The target is an ACT domain-containing protein from Archaea.

Target sequence: MKEFKVFVADRPGELARVTETLANNAVNIRAIASESKHEASFLRIVTSDVATTEKALKTAGLKYETNDILTLELMDRPGELSKVAKRLSRAGINVQSLYLLGSKNGRTEIAMVVDNPEKAQVTLK

Starting minibinder sequence: SRRIIPLNVDTGNYDMYVLISVRADEERAEEIRREVEEALRRAGRSGSKNDIFAAFFELHNELKARLGEDARLTMSLVVRPASS

Modelled complex:
């Protein structure tokens, strides 16, 4: 599972264009975020099928970067995410993005982009 | 119908980028947008990323419980240092 930072034009319809491109290539989008900063716009897209996603983006001529994703399943209780965030903070790890992927049976699957994914994985074991 | 709700929340400390995907009519989608915006502005005044992510997670759980599984709610939050 990876986060794809896809560079897009700052104009209407780019979200629909990119998501349709991925859907037409049978890529399941787990989560998405839109980010604009000054004259740059991009979409952050989380998918599980990395190889298919990369092929679809390249074929469509879309420029992208990738980030590793850390996934967790948390109880739907107050303080569960705060506990995780405190452990990461003590290890000097910054959370950059959070995606809430869905919930079942009182538990929520989350995906995070952090600045040190290998250390985060060790820290949270 | 499924709606995609983009939302940007700028505070003195953070720029926050939110996307909400939910099956809801326009009126309900607007209520969700306002509710998420207010919660993030409130959390952002503390200056803590931990408080922002915690508030986001708690609101997602509350919205999920209220809307039910058929709404297929997903929410995303990206937090960056304020650029200005």
């Amino acid at each position: 599972m990876k986060e794809f930072k896809v560079f897009v034009a700052d104009r209407p319809g780019e979200l629909a264009r990119v998501t349709e491109t991925l859907a037409n290539n049978a890529v399941n989008i787990r989560a998405i975020a839109s980010e604009s900063k000054h004259e740059a716009s991009f979409l952050r897209i989380v998918t599980s099928d990395v190889a298919t996603t990369e092929k679809a983006l390249k074929t469509a001529g879309l420029k992208y970067e990738t980030n590793d994703i850390l996934t967790l399943e948390l109880m739907d209780r107050p303080g569960e995410l705060s506990k995780v965030a405190k452990r990461l903070s003590r290890a000097g790890i910054n959370v950059q993005s959070l995606y809430l992927l869905g919930s079942k049976n009182g538990r929520t699957e989350i995906a995070m982009v952090v600045d040190n994914p290998e250390k985060a994985q060790v820290t949270l074991k | 119908s499924r709606r995609i709700i983009p939302l940007n929340v700028d505070t003195g400390n953070y720029d926050m980028y939110v996307l909400i995907s939910v099956r809801a009519d326009e009126e309900r989608a607007e209520e969700i947008r306002r509710e998420v915006e207010e919660a993030l502005r409130r959390a952002g005044r503390s200056g803590s990323k931990n408080d922002i992510f915690a508030a986001f997670f708690e609101l997602h759980n509350e919205l999920k419980a209220r809307l039910g599984e058929d709404a297929r709610l997903t929410m995303s939050l990206v937090v960056r240092p304020a650029s200005s």

All structures and binding effects described here are computed predictions, not measurements.

What does N50F/F53M do in the binder's second helix? It scores about level with the starting design, which remains the template for further replacements. Asn50 rests on the target's Ala85, and the larger Phe50 also reaches Leu88, Ser89 and Val95. Met53 keeps the target contacts of Phe53, Val95 and Leu98. The binder's Phe57, however, loses the target's Leu100, so gains and losses may cancel.

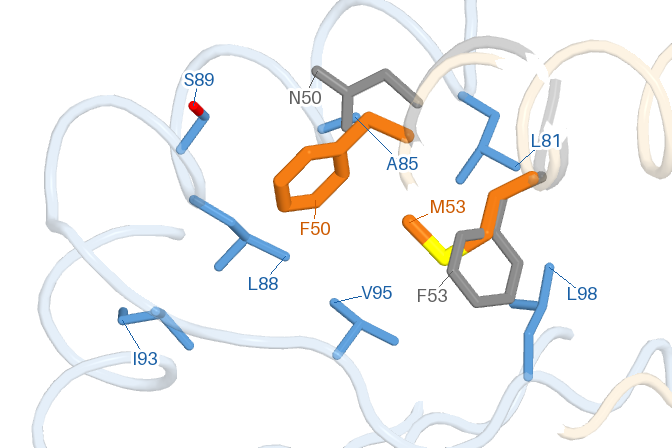
N50F/F53M near the target's Ala85, Leu88, Val95 and Leu98, with old side chains in gray, new ones in orange and target residues in blue. Throughout, dashed lines are the polar contacts of just the one model drawn; the discussion ignores those that don't recur across predictions.

How does F53Y/E69K, in that helix and a loop, compare? It scores below the template, and its binding position is uncertain. Tyr53 adds a hydroxyl where Phe53 meets the target's nonpolar Val95 and Leu98, while Lys69 reverses a charge that only grazed the target's Ser103. Burying the hydroxyl could be costly, but neither replacement is tested alone.

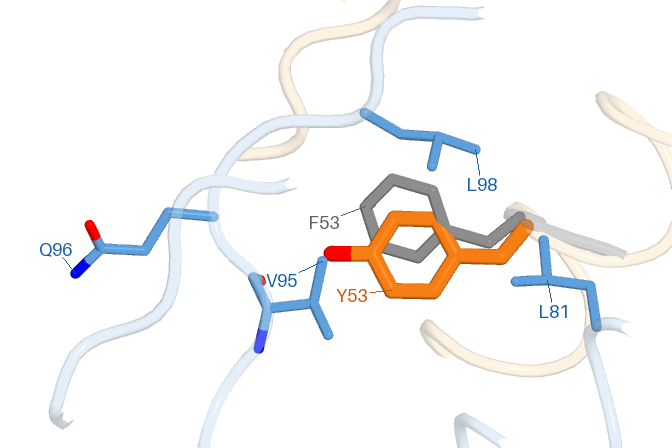
F53Y, laid onto the earlier design's pose, near the target's Leu81, Val95 and Leu98.

What about Y17H/F57V, in the second strand and second helix? The pair scores below the template, with no reliable placement on the target. The binder's Tyr17 lay along the target's Ser34, Glu35 and Ser36, hydrogen bonding to the Ser36 backbone. Phe57 nestled among the target's Leu74, Leu81, Leu100, Thr108 and Ile110, a largely hydrophobic hollow that valine is probably too small to fill.

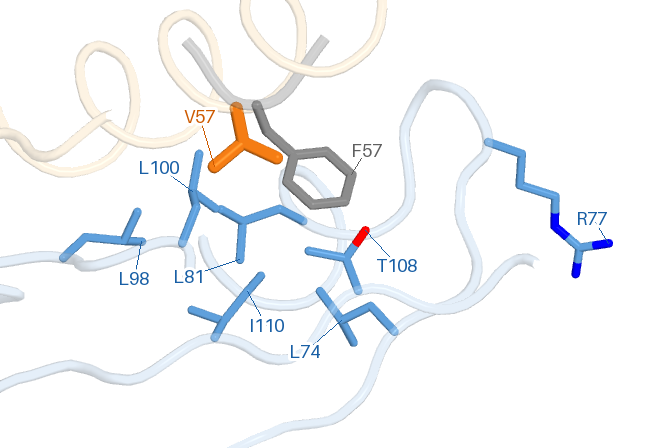
F57V among the target's Leu74, Leu81, Leu100 and Ile110.

How does N61R/K64L fare, farther along the helix? It scores far above the template and takes its place. Asn61 touched only the target's Asp76, whereas Arg61 extends along Asp76, Arg77 and Pro78. Leu64 gives up the lysine's salt bridge to the target's Asp76 and hydrogen bond to Ser103, and only brushes them. Elsewhere, the binder's Glu69 gains a hydrogen bond to the target's Asn105 backbone. Arginine's reach and positive charge plausibly suit this aspartate-bearing loop, though the credit belongs to the pair.

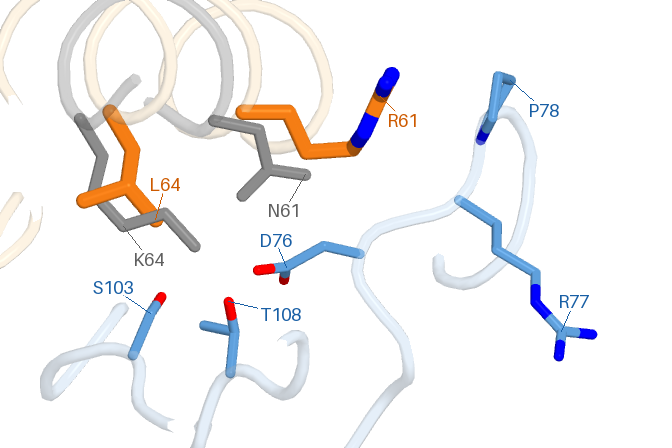
N61R/K64L beside the target's Asp76, Arg77, Pro78 and Ser103.

What follows from F57L/V78I, in the helix and third strand? This round scores far below the template. Leu57 trades the target's Leu74, Glu80 and Thr108 for Leu98 and Leu100, keeping Leu81. Ile78 presses on the target's Ala33, Glu35 and Arg44, which valine hardly met. The binder's Lys49, Ala54 and Glu58 all lose contacts, suggesting that the helix sits less well.

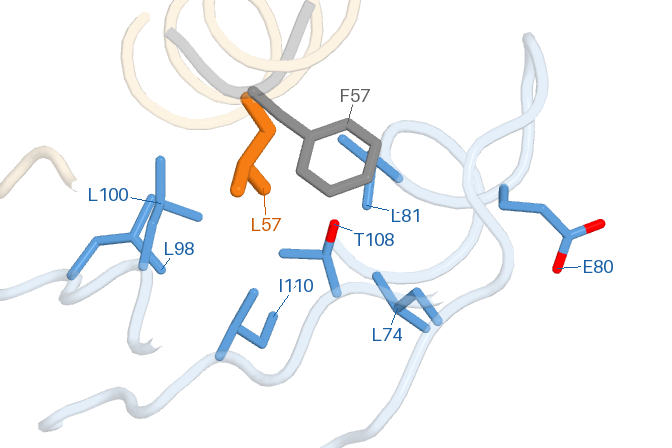
F57L near the target's Leu74, Leu81, Leu98 and Leu100.

What is the effect of Y14G, in the second strand? It scores far below the template, and the complex cannot be modelled with confidence. The binder's Tyr14 has no consistent contact with the target, so the interface does not explain this. Glycine is flexible and poor at forming strands, and may weaken the binder's own fold.

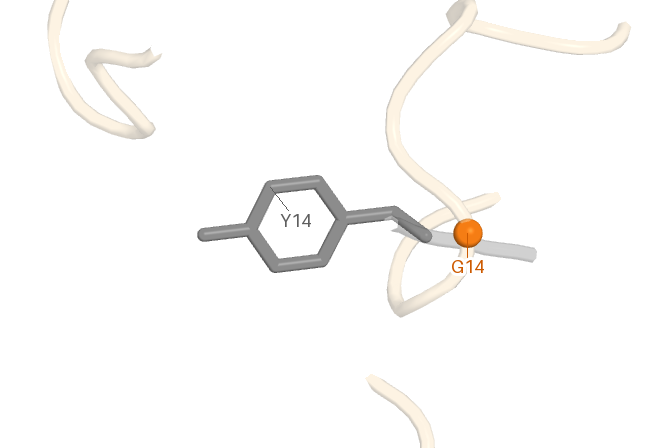
Y14G, with no target residue close enough to be drawn.

Where does Y17Q/M75L, in the second and third strands, land? It scores far below the template, without a dependable pose. The binder's Tyr17 lay against the target's Glu35, and Met75 both touched the target's Leu100 and paired with its backbone. Glutamine lacks the flat ring and leucine branches where methionine does not, so either could disturb the fit.

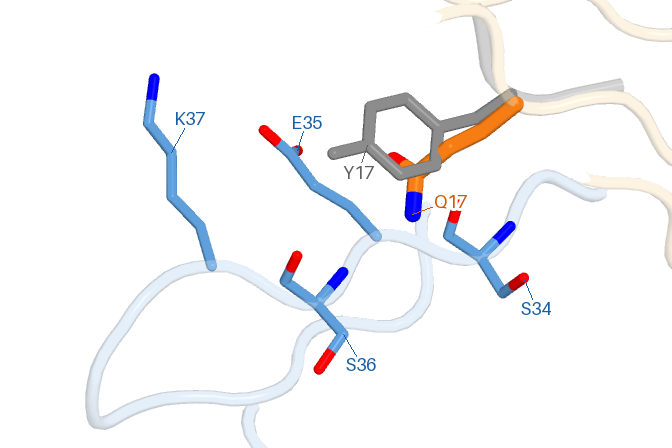
Y17Q beside the target's Ser34, Glu35 and Ser36.

And F56M, back in the second helix? It scores above the template and is carried forward. Phe56 leaned on the target's Leu100, while Met56 settles against Leu98. The binder's Tyr17 regains the target's Ser36 and Val78 meets Arg44, although Phe57 loses Thr108. A flexible nonpolar chain may fit beside these leucines more easily than a rigid ring.

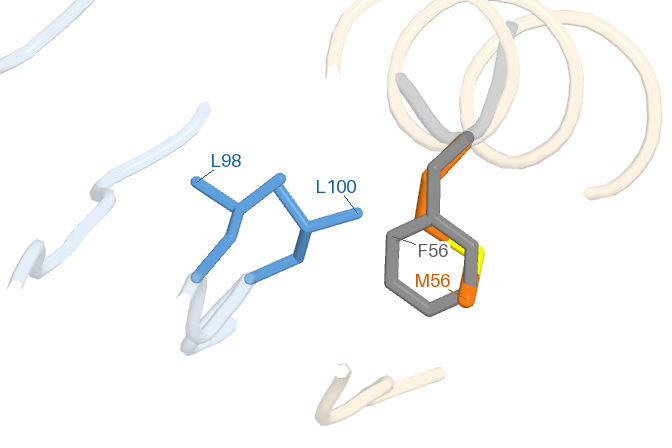
F56M next to the target's Leu98 and Leu100.

What does R61Q/L77F bring to the helix and third strand? The variant scores far below the template. Gln61 retains the target's Asp76 but lets go of Arg77 and Pro78. Phe77 keeps the backbone pairing with the target's Leu98 and adds packing against Leu98 and Leu100, while the binder's Met56 loses Leu98. Arginine's absence, crowding by the new ring, or both could be responsible.

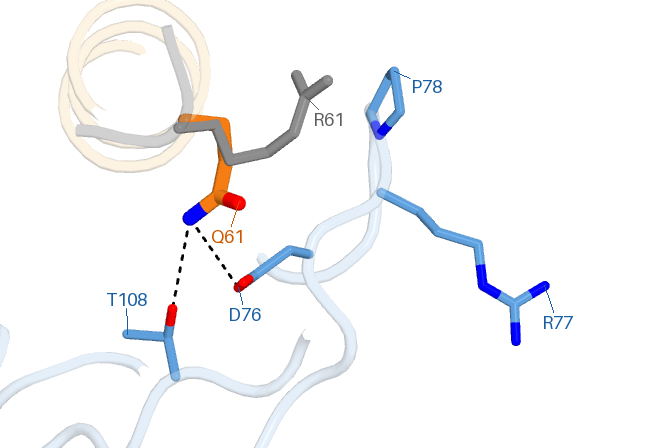
R61Q beside the target's Asp76, Arg77 and Pro78.

How does the helix take N50Q/F53K? It scores far below the template, and no clear binding arrangement emerges. Asn50 sat on the target's Ala85, and Phe53 covered the target's stretch from Val95 to Leu98. Glutamine lengthens the first side chain, while lysine brings a charge to a largely nonpolar site, probably the greater strain.

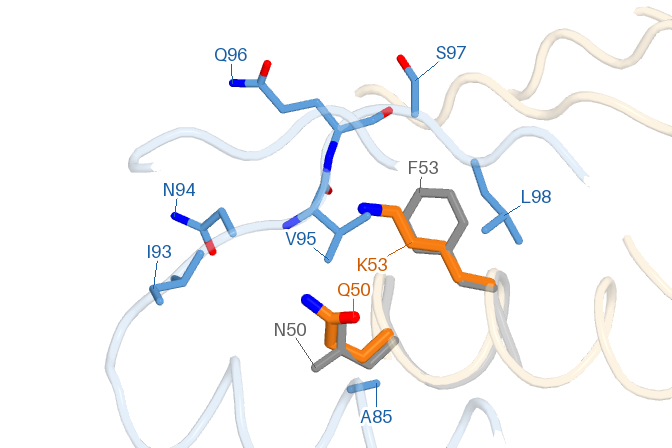
F53K/N50Q, laid onto the earlier design's pose, near the target's Ala85, Val95 and Leu98.

What if the combination is N50Q/R61Y? It scores far below the template. Gln50 still meets the target's Ala85, and Tyr61 spans Asp76, Arg77 and Pro78 as arginine did. The binder's Tyr17, though, loses its packing and hydrogen bond with the target's Ser36. The local contacts explain little, but the missing positive charge near Asp76 may matter.

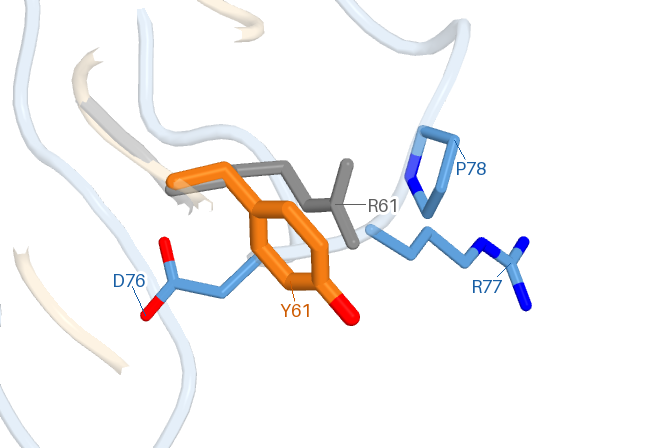
R61Y against the target's Asp76, Arg77 and Pro78.

How does S76Y play out in the third strand? This single replacement scores far below the template. The binder's Ser76 hydrogen bonded to the target's Ile32 backbone and touched Tyr99. Tyr76 contacts the target's Ala33, Arg44, Ser97 and Tyr99 but forfeits that bond. The binder's Leu19 slips from the target's Ile32 to Ala33, and Tyr17 moves its hydrogen bond from Ser36 to Ser34. The bulky ring seems to push the neighbouring strand out of place.

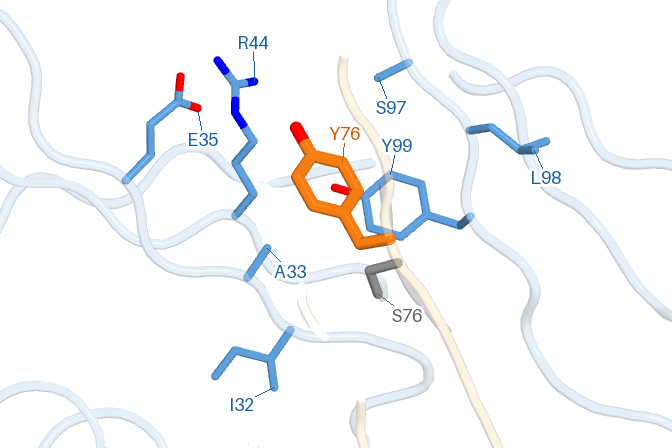
S76Y among the target's Ile32, Ala33, Arg44 and Tyr99.

What comes of R61A/M75D, in the helix and third strand? It scores far below the template, with its placement left in doubt. Ala61 is too short to follow the target's loop from Asp76 to Pro78 as arginine does. Asp75 puts a charge where methionine lay against the target's Leu100, and aspartate also tends to weaken strands. Either could account for the drop.

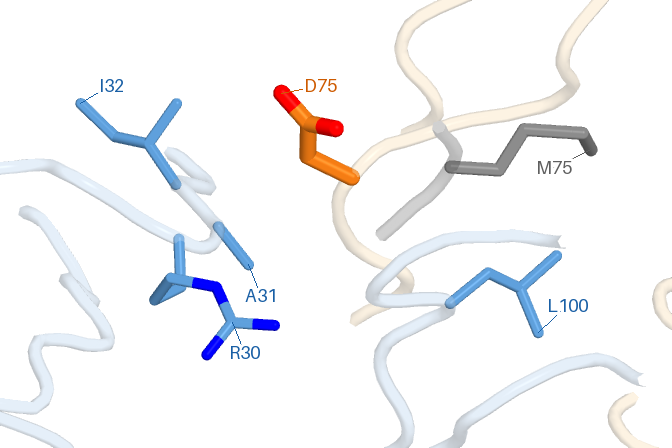
M75D near the target's Ala31, Ile32 and Leu100.

What happens with N50I/F53Y in the helix? The pair scores far below the template. Ile50 adds the target's Lys86 to its Ala85 contact. Tyr53 hydrogen bonds to the target's Val95 backbone and keeps Val95 and Leu98, but leaves Gln96 and Ser97. The binder's Val79 loses its backbone pairing with the target's Gln96, and Met56 loses Leu98. The new hydrogen bond may come at the expense of strand pairing.

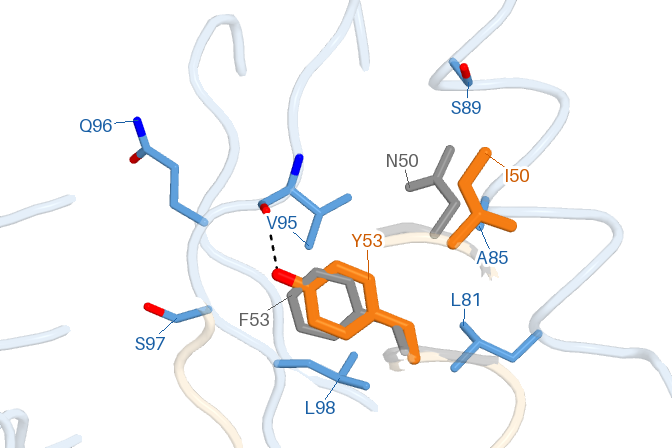
F53Y/N50I near the target's Ala85, Val95, Gln96 and Leu98.

What does E58V do to the same helix? It scores far below the template, and the prediction settles on no trustworthy pose. The binder's Glu58 lay against the target's Pro78 and hydrogen bonded to the Gly79 backbone. Valine's side chain cannot make that bond and is less suited to helices, so an anchor is probably lost.

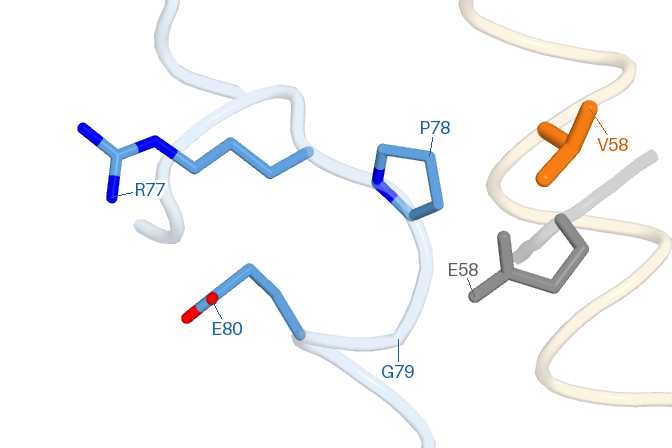
E58V beside the target's Pro78, Gly79 and Glu80.

How does L19K/F57Y compare, in the second strand and the helix? It scores below the template. Lys19 touches the target's Ile32 as leucine did, but brings a charge to a nonpolar partner. Tyr57 keeps the target's Leu74 and Leu81, trades Glu80 for Thr108 and Ile110, and hydrogen bonds to the target's Met75 backbone. The binder's Asn50 gains hydrogen bonds, while Lys49 loses its bond to the target's Val95 and Met56 loses Leu98. The added polar contacts apparently fail to make up for these costs.

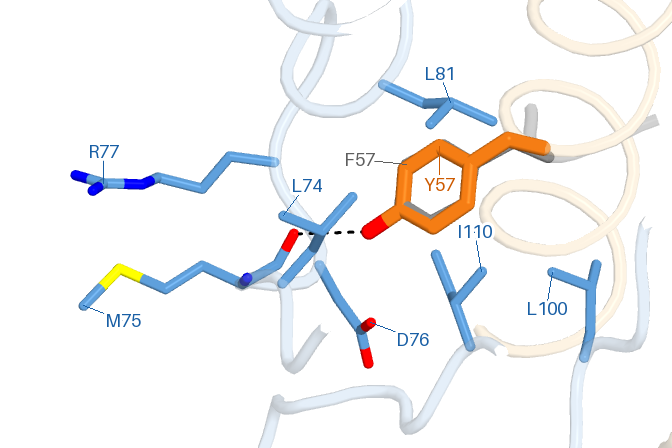
F57Y among the target's Leu74, Met75, Leu81 and Ile110.

The best design overall carries F56M/N61R/K64L and scores far above the start, with a confidently predicted interface.

Final sequence: SRRIIPLNVDTGNYDMYVLISVRADEERAEEIRREVEEALRRAGRSGSKNDIFAAMFELHRELLARLGEDARLTMSLVVRPASS

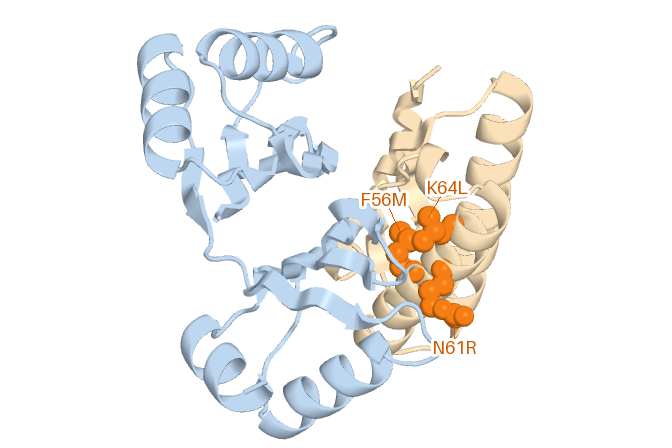
The final complex, with the target in pale blue, the binder in pale orange and side chains that differ from the start as orange spheres.

For this target, the predictions favor a paired strand backed by a closely fitting helix. The binder's Met75, Leu77 and Val79 pair through their backbones with the target's Leu100, Leu98 and Gln96. A small polar Ser76 bonds to the target's Ile32 backbone, while Tyr17 and Leu19 cover the target's Ile32 and Ser34 to Ser36.

On the helix, they favor nonpolar side chains: phenylalanine at 53 over the target's Val95 and Leu98 (methionine is tolerated alongside Phe50), flexible methionine at 56 against Leu98, and phenylalanine at 57 against Leu74 and Leu81. The target's loop from Asp76 to Gly79 is best met by a hydrogen-bonding glutamate at 58 and a long, positive arginine at 61, accompanied by leucine at 64.

The clearest things to avoid in the binder are a bulky ring at 76, valine at 58 and glycine at 14. Charges at 19, 53 or 75 and hydroxyls on the rings at 53 or 57 also look unfavorable, though these appear only alongside other replacements. Extra contacts alone do not raise predicted binding, particularly when existing backbone hydrogen bonds are lost.